The target is a putative SnoaL-like aldol condensation-catalyzing enzyme from Eubacteriales. Its site spans helices, strands and loops, mixing aromatic and aliphatic side chains with polar and charged ones.

Target sequence: MTNKEVVAAMYKEFFNDHDVNAALKYVREDYIQHNPGVTQGRAGLMEGFAKKFEVDPTFHLEIKMMIEDGDMIAVYLKNVDPEGNTKCRVVDIYRMEDGKLAEHWDVLQPC

Starting nanobody: QVQLVETGGGLVQPGGSLRLSCTASGFTFSDYDMNWVRQAPGKGLEWLSSIYAANKDTTYADSVKGRFTISRDNAKNTLYLQMNSLQPDDTAVYFCARIDAKGGGSAEIYWGQGTQVTVSS

Modelled complex:
Amino acid sequence: MTNKEVVAAMYKEFFNDHDVNAALKYVREDYIQHNPGVTQGRAGLMEGFAKKFEVDPTFHLEIKMMIEDGDMIAVYLKNVDPEGNTKCRVVDIYRMEDGKLAEHWDVLQPC
Amino acid sequence: QVQLVETGGGLVQPGGSLRLSCTASGFTFSDYDMNWVRQAPGKGLEWLSSIYAANKDTTYADSVKGRFTISRDNAKNTLYLQMNSLQPDDTAVYFCARIDAKGGGSAEIYWGQGTQVTVSS
Repeated sequence: MTNKEVVAAMYKEFFNDHDVNAALKYVREDYIQHNPGVTQGRAGLMEGFAKKFEVDPTFHLEIKMMIEDGDMIAVYLKNVDPEGNTKCRVVDIYRMEDGKLAEHWDVLQPC
Repeated sequence: QVQLVETGGGLVQPGGSLRLSCTASGFTFSDYDMNWVRQAPGKGLEWLSSIYAANKDTTYADSVKGRFTISRDNAKNTLYLQMNSLQPDDTAVYFCARIDAKGGGSAEIYWGQGTQVTVSS
């Protein structure tokens, strides 16, 4: 799989199908997150989103643009409600390593 | 800092009613979607209902549709859950939650301490 294909599969399977075990395929165990207050690592990502999906079963992200430069991928996306209205706009930035998500930054634009 | 405080729980008989309240502080309440979630003894978290910030739309889990009504009073920074036709399997700790819309890296959820609802004969 290309790095872009891995990122797209992560959005489909983990974030949109709410299958936290997809991270075992696409995310490095030592995953680094730069958002303050998050639990680090792949296990932290899985634990946090398992709770998120239980309490927000409509959580859904629409990819609008993906830009790749070397091992860096920027994803411009929308977080949407069940009617497709935008809740916020996000740029997720990933560093890829050995075909997996290794490190994450984001910026948010609230509506 | 975000604070959510649930009240109004208690012991009721089957078929009874309760009204839960959640008082919010530390954020502009009217800007955020709000949610009710419960946890029965020995079980996981169960989402019950959401109300959007514009107070236009409400959504309900099938398990409570027709029996529970979510509402909000933005002037009082208060979220409500009217619960009717309560049955023993509604016994749980009920939580008010602010579940922020975020991207792929953050799963922020703000909770209150919860309020116990017990339905028994």

Residues are numbered sequentially along each chain, not by an antibody scheme, and every swap is in the binder. All structures and binding outcomes here come from computation rather than measurement.

## Round 1: position 100

Problem: What does swapping aspartate 100 to glycine do in CDR3, the third binding loop?

Solution: Predicted binding is about the same, and the starting design stays. Neither version settles reliably on the target, so contacts offer no explanation.

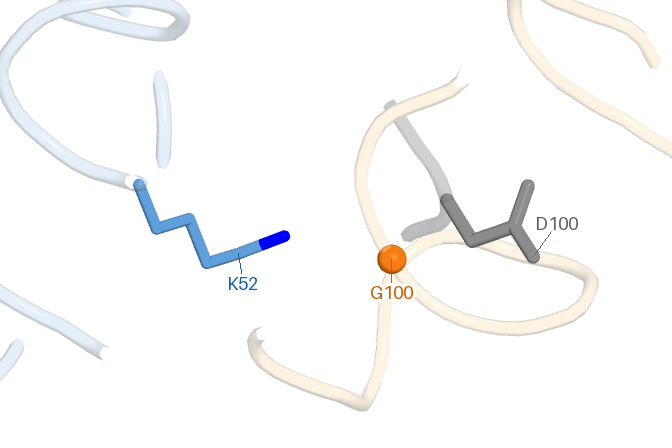
Aspartate 100 to glycine, with the old side chain gray, the new residue orange and target Lys52 blue. Each close-up shows one of several predicted models, with close polar atoms joined by dashes; the text follows the consensus of the predictions, so the two can differ.

## Round 2: position 108

Problem: Does a CDR3 charge reversal, glutamate 108 to arginine, matter?

Solution: Predicted binding hardly changes, and the swap is dropped. The binder's placement is uncertain with either charge.

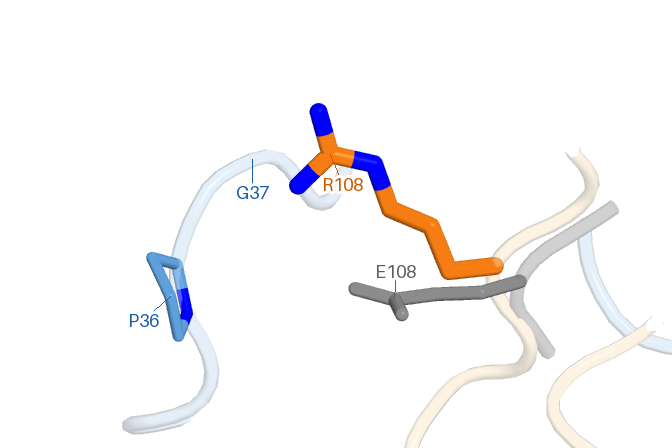
Glutamate 108 to arginine, with target Pro36 and Gly37.

## Round 3: position 101

Problem: How does alanine 101 to tryptophan, also in CDR3, fare?

Solution: The variant is predicted to bind more weakly and is set aside. Without a dependable model of either complex, the cause is unclear.

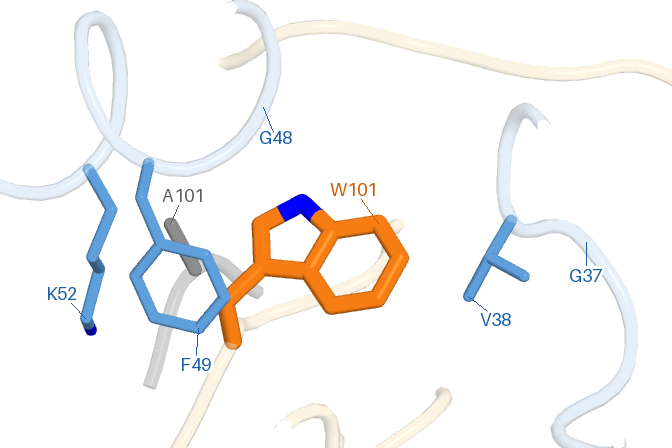
Alanine 101 to tryptophan, the old binder overlaid on the new pose, with target Val38, Phe49 and Lys52.

## Round 4: position 102

Problem: What follows from changing lysine 102 to serine in CDR3?

Solution: This variant is predicted to bind far more tightly and becomes the best design so far. The binder now has a defined position, with the Ser102 backbone hydrogen-bonded to target Asn79. Since that bond does not use the side chain, the benefit may come from shedding lysine's length or charge, letting the loop settle.

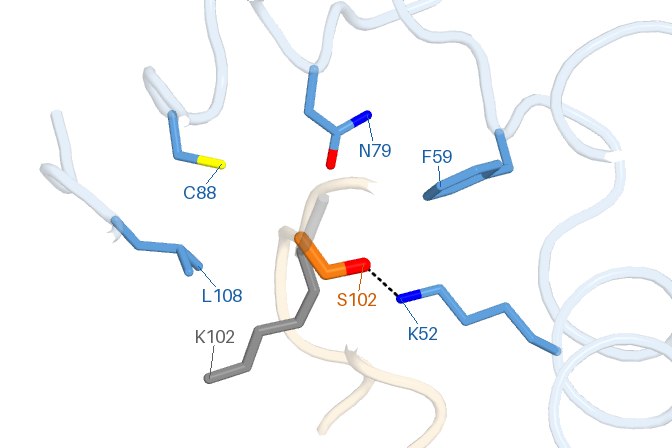
Lysine 102 to serine, with target Lys52, Phe59 and Asn79.

## Round 5: position 105

Problem: With Ser102 in place, what does glycine 105 to leucine do?

Solution: The design is predicted to bind far more weakly, so glycine stays. Binder Gly105 only grazes target residues such as Gln33, Phe49 and Asp92, and with leucine the placement becomes unreliable. CDR3 probably needs glycine's small size or flexibility here.

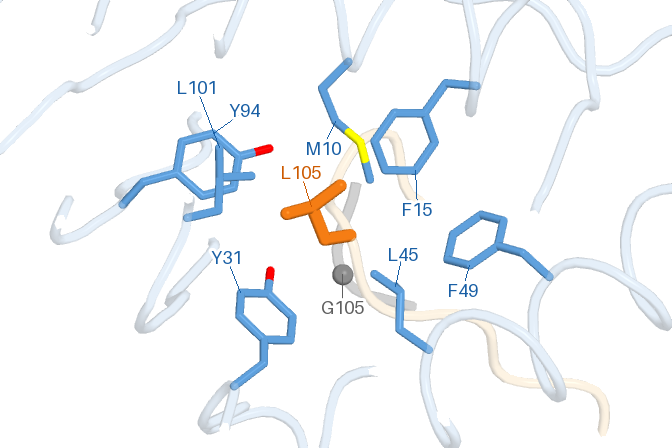
Glycine 105 to leucine, with target Phe15, Phe49 and Tyr94.

## Round 6: position 106

Problem: How does CDR3 respond to swapping serine 106 to proline?

Solution: With proline, the binder is predicted to bind more tightly, and the swap is kept. Serine merely brushes the target, whereas proline rests against target Asn35 and Val38. This fit, perhaps helped by a stiffer backbone, seems to outweigh binder Ile109 losing contact with target Lys51 and Val55.

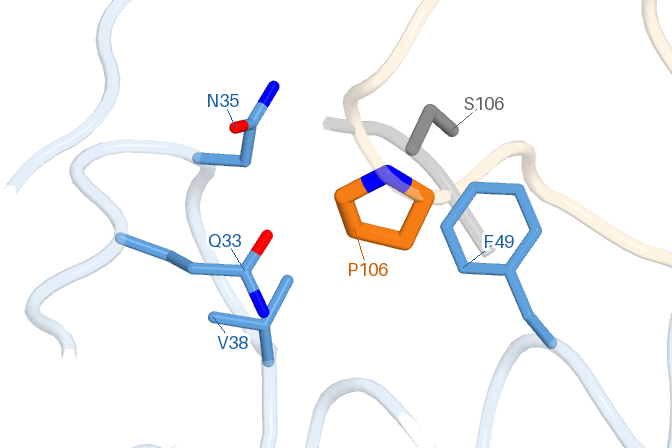
Serine 106 to proline, with target Asn35, Val38 and Phe49.

## Round 7: position 52

Problem: In CDR2, what comes of tyrosine 52 to arginine?

Solution: Predicted binding stays about level, so tyrosine remains. Tyrosine hydrogen-bonds to target Thr58 and lies against Asp81 and Pro82. Arginine instead forms a salt bridge with target Asp81, bonds to the Thr86 backbone and touches Lys87. Binder Asp33 loses its salt bridge to that lysine, so gains and losses may cancel.

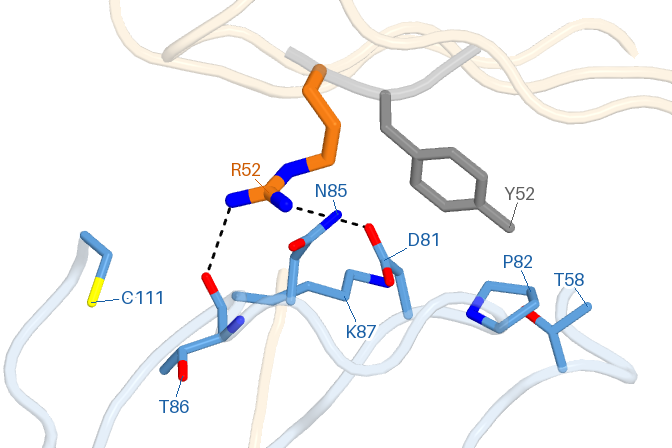
Tyrosine 52 to arginine, with target Asp81, Thr86 and Lys87.

## Round 8: position 102

Problem: What happens on changing serine 102 to valine in CDR3?

Solution: The variant is predicted to bind far more weakly, and serine stays. The defined arrangement, with its backbone bond to target Asn79, gives way to an uncertain one. Valine is uncharged, so removing lysine's charge is not enough; small size or polarity probably matters too.

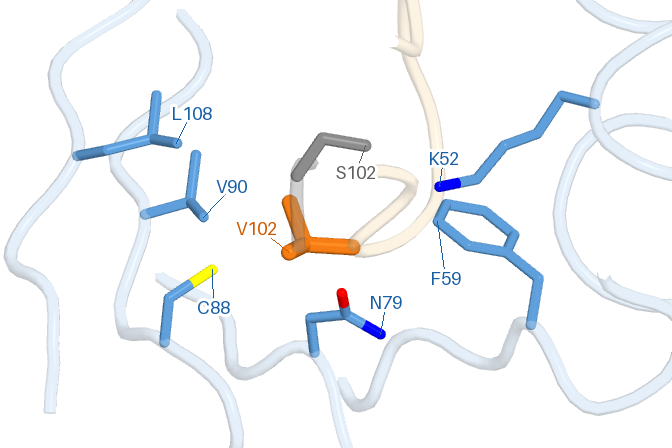
Serine 102 to valine, overlaid on the earlier design's pose, with target Phe59, Asn79 and Val90.

## Round 9: position 55

Problem: Does asparagine 55 to serine in CDR2 make a difference?

Solution: The serine version is predicted to bind more tightly and carries forward. Asparagine only skims target Asn85, while serine sits against it and hydrogen-bonds to Asp81. Binder Trp47 also gains contact with target Thr58, suggesting that the shorter side chain allows closer seating.

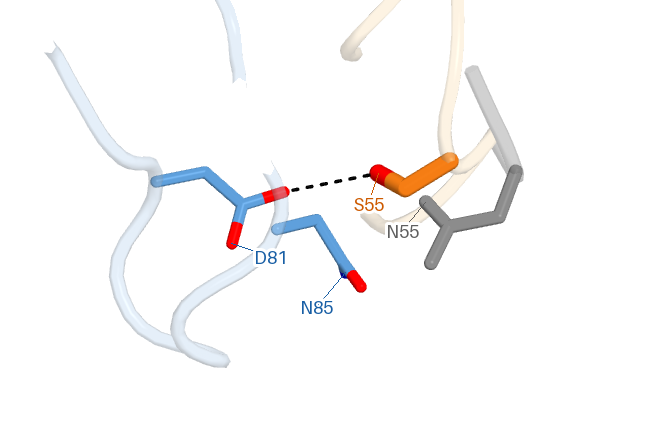
Asparagine 55 to serine, with target Asp81 and Asn85.

## Round 10: position 57

Problem: What about aspartate 57 to serine in the same loop?

Solution: Predicted to bind more tightly, this becomes the best design so far. Aspartate holds a negative charge near target Asp81, whereas serine hydrogen-bonds to it. A likely repulsion turns into an attraction.

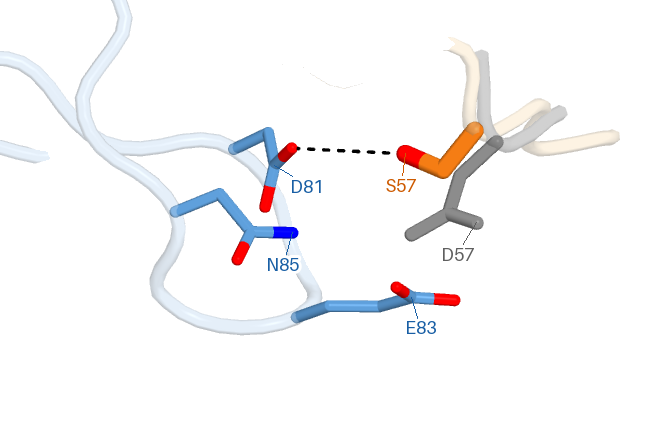
Aspartate 57 to serine, with target Asp81, Glu83 and Asn85.

## Round 11: position 52

Problem: With both new CDR2 serines present, how does tyrosine 52 to tryptophan fare?

Solution: It is predicted to bind far more weakly and is discarded. Both rings contact target Asp81, Pro82 and Lys87. However, binder Ser57 switches its hydrogen bond from target Asp81 to Glu83, and binder Ser55 loses its packing against target Asn85. The larger ring may displace its neighbours.

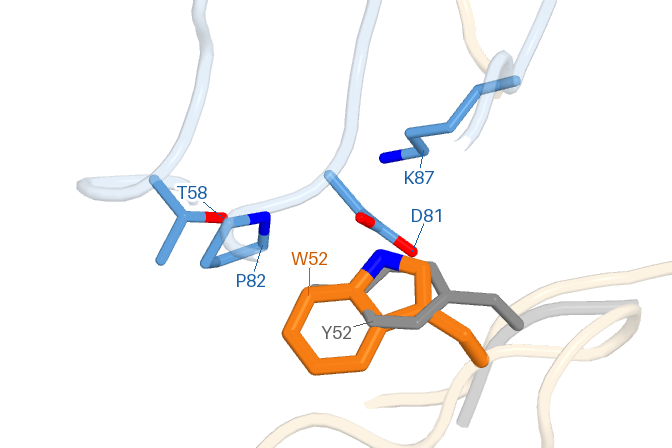
Tyrosine 52 to tryptophan, with target Asp81, Pro82 and Lys87.

## Round 12: position 52

Problem: What does tyrosine 52 to lysine do?

Solution: The binder is predicted to bind far more weakly, so tyrosine stays. Lysine trades the ring's packing for a salt bridge with target Asp81. Binder Asp33 loses its bridge to target Lys87, and binder Ser55 its contacts with target Asp81 and Asn85. The new charge pair apparently cannot repay these losses.

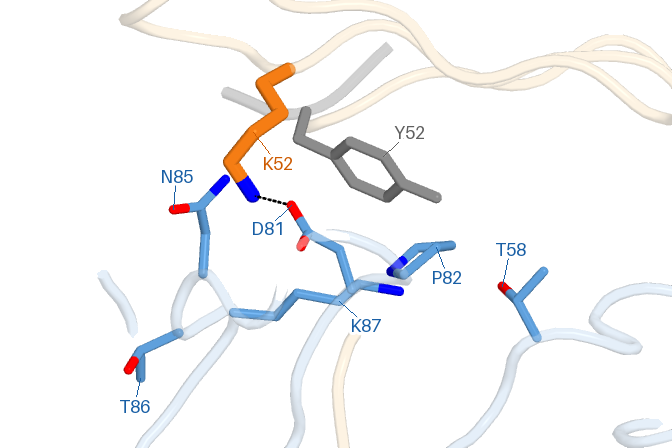
Tyrosine 52 to lysine, with target Asp81, Asn85 and Lys87.

## Round 13: position 104

Problem: In CDR3, what is the effect of glycine 104 to histidine?

Solution: The variant is predicted to bind far more weakly and is dropped. Glycine's backbone hydrogen-bonds to target Asp92, while histidine instead presses against target Phe15 and His104. The ring may push the loop out of its preferred shape.

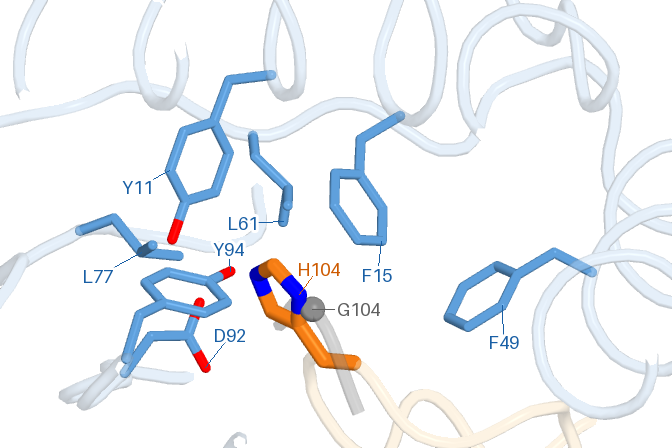
Glycine 104 to histidine, with target Phe15, Asp92 and Tyr94.

## Round 14: position 103

Problem: Next door, how does glycine 103 to glutamate fare?

Solution: This design is predicted to bind far more weakly, and glycine is retained. Glycine lightly touches a largely hydrophobic patch. Glutamate packs against target Phe15, Phe49 and Leu61 but brings its charge near Asp92 and Asp106, probably repelling them. The binder's backbone bonds to target Asn79 and Asp92 disappear.

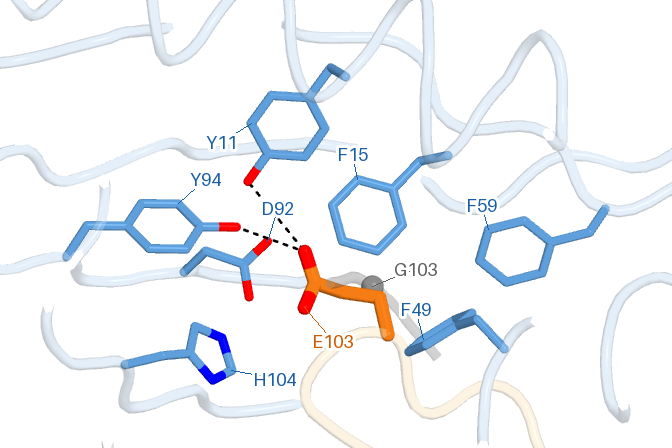
Glycine 103 to glutamate, with target Phe15, Phe49 and Asp92.

## Round 15: position 103

Problem: What results from glycine 103 to histidine?

Solution: It too is predicted to bind far more weakly, so glycine stays. Histidine fills the patch that glycine skims and hydrogen-bonds to target Asp92. Yet binder Ser102 and Gly104 lose their original backbone bonds, while others form. Side-chain bulk, even without a negative charge, seems to rearrange CDR3.

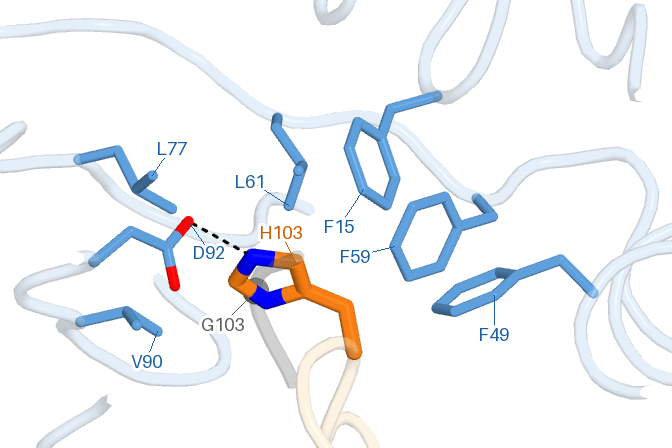
Glycine 103 to histidine, with target Phe15, Phe59 and Asp92.

## Round 16: position 104

Problem: How does glycine 104 to glutamine compare with the best design so far?

Solution: The variant is predicted to bind far more weakly and is not kept. Glutamine replaces glycine's backbone bond with hydrogen bonds to target Asp92, Tyr94 and His104, plus packing against aromatic rings. Meanwhile, binder framework residues Leu45 and Trp47 lose contact with target Glu54 and Thr58, respectively. Accommodating the side chain may shift the whole nanobody.

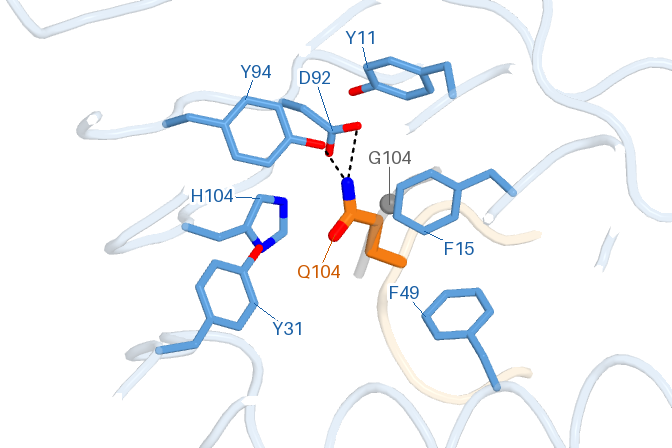
Glycine 104 to glutamine, with target Asp92, Tyr94 and His104.

## Round 17: position 57

Problem: What does serine 57 to arginine do in CDR2?

Solution: With arginine, the design is predicted to bind far more weakly, so serine remains. Arginine bonds to target Asn85 instead of Asp81, and binder Ser55 also loses its bond to that aspartate. Despite its complementary charge, arginine is probably too long.

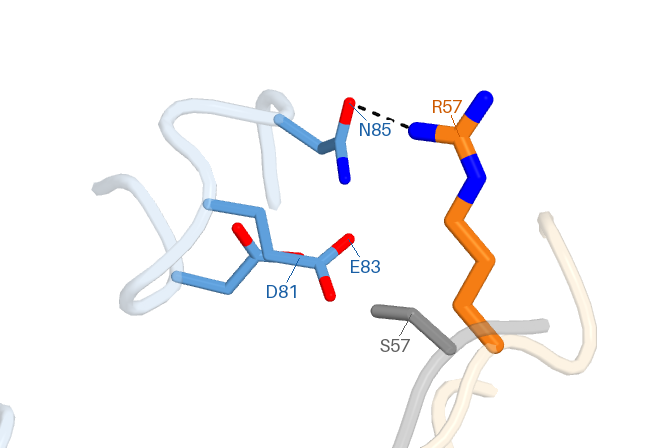
Serine 57 to arginine, with target Asp81, Glu83 and Asn85.

## What this target wants

The best design overall combines lysine 102 to serine, serine 106 to proline, asparagine 55 to serine and aspartate 57 to serine. It is predicted to bind far more tightly than the start.

Final nanobody: QVQLVETGGGLVQPGGSLRLSCTASGFTFSDYDMNWVRQAPGKGLEWLSSIYAASKSTTYADSVKGRFTISRDNAKNTLYLQMNSLQPDDTAVYFCARIDASGGGPAEIYWGQGTQVTVSS

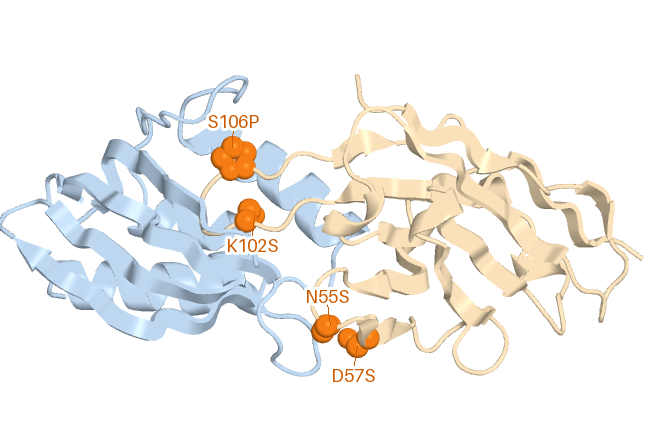
The final complex, with the target pale blue, the binder pale orange and the changed side chains as orange spheres.

The predictions favor a compact CDR3 that binds through its backbone, with binder Ser102 reaching target Asn79 and binder Gly104 reaching target Asp92. They prefer glycine at binder positions 103 to 105, followed by a proline against target Asn35 and Val38.

In CDR2, they favor tyrosine at 52, although arginine roughly matches it in an earlier background, and small hydrogen-bond donors at 55 and 57, facing target Asp81. Binder Asp33 pairs with target Lys87, while the binder's hydrophobic Leu45, Trp47, Ile99 and Trp111 gather around target Val55, though no swap tests these positions.

The predictions argue against bulk at binder positions 102 to 105, acidic side chains near target Asp81 or Asp92, tryptophan or lysine at binder position 52, and arginine at 57. Extra contacts at one position seem of little value when they unsettle the bonds around it.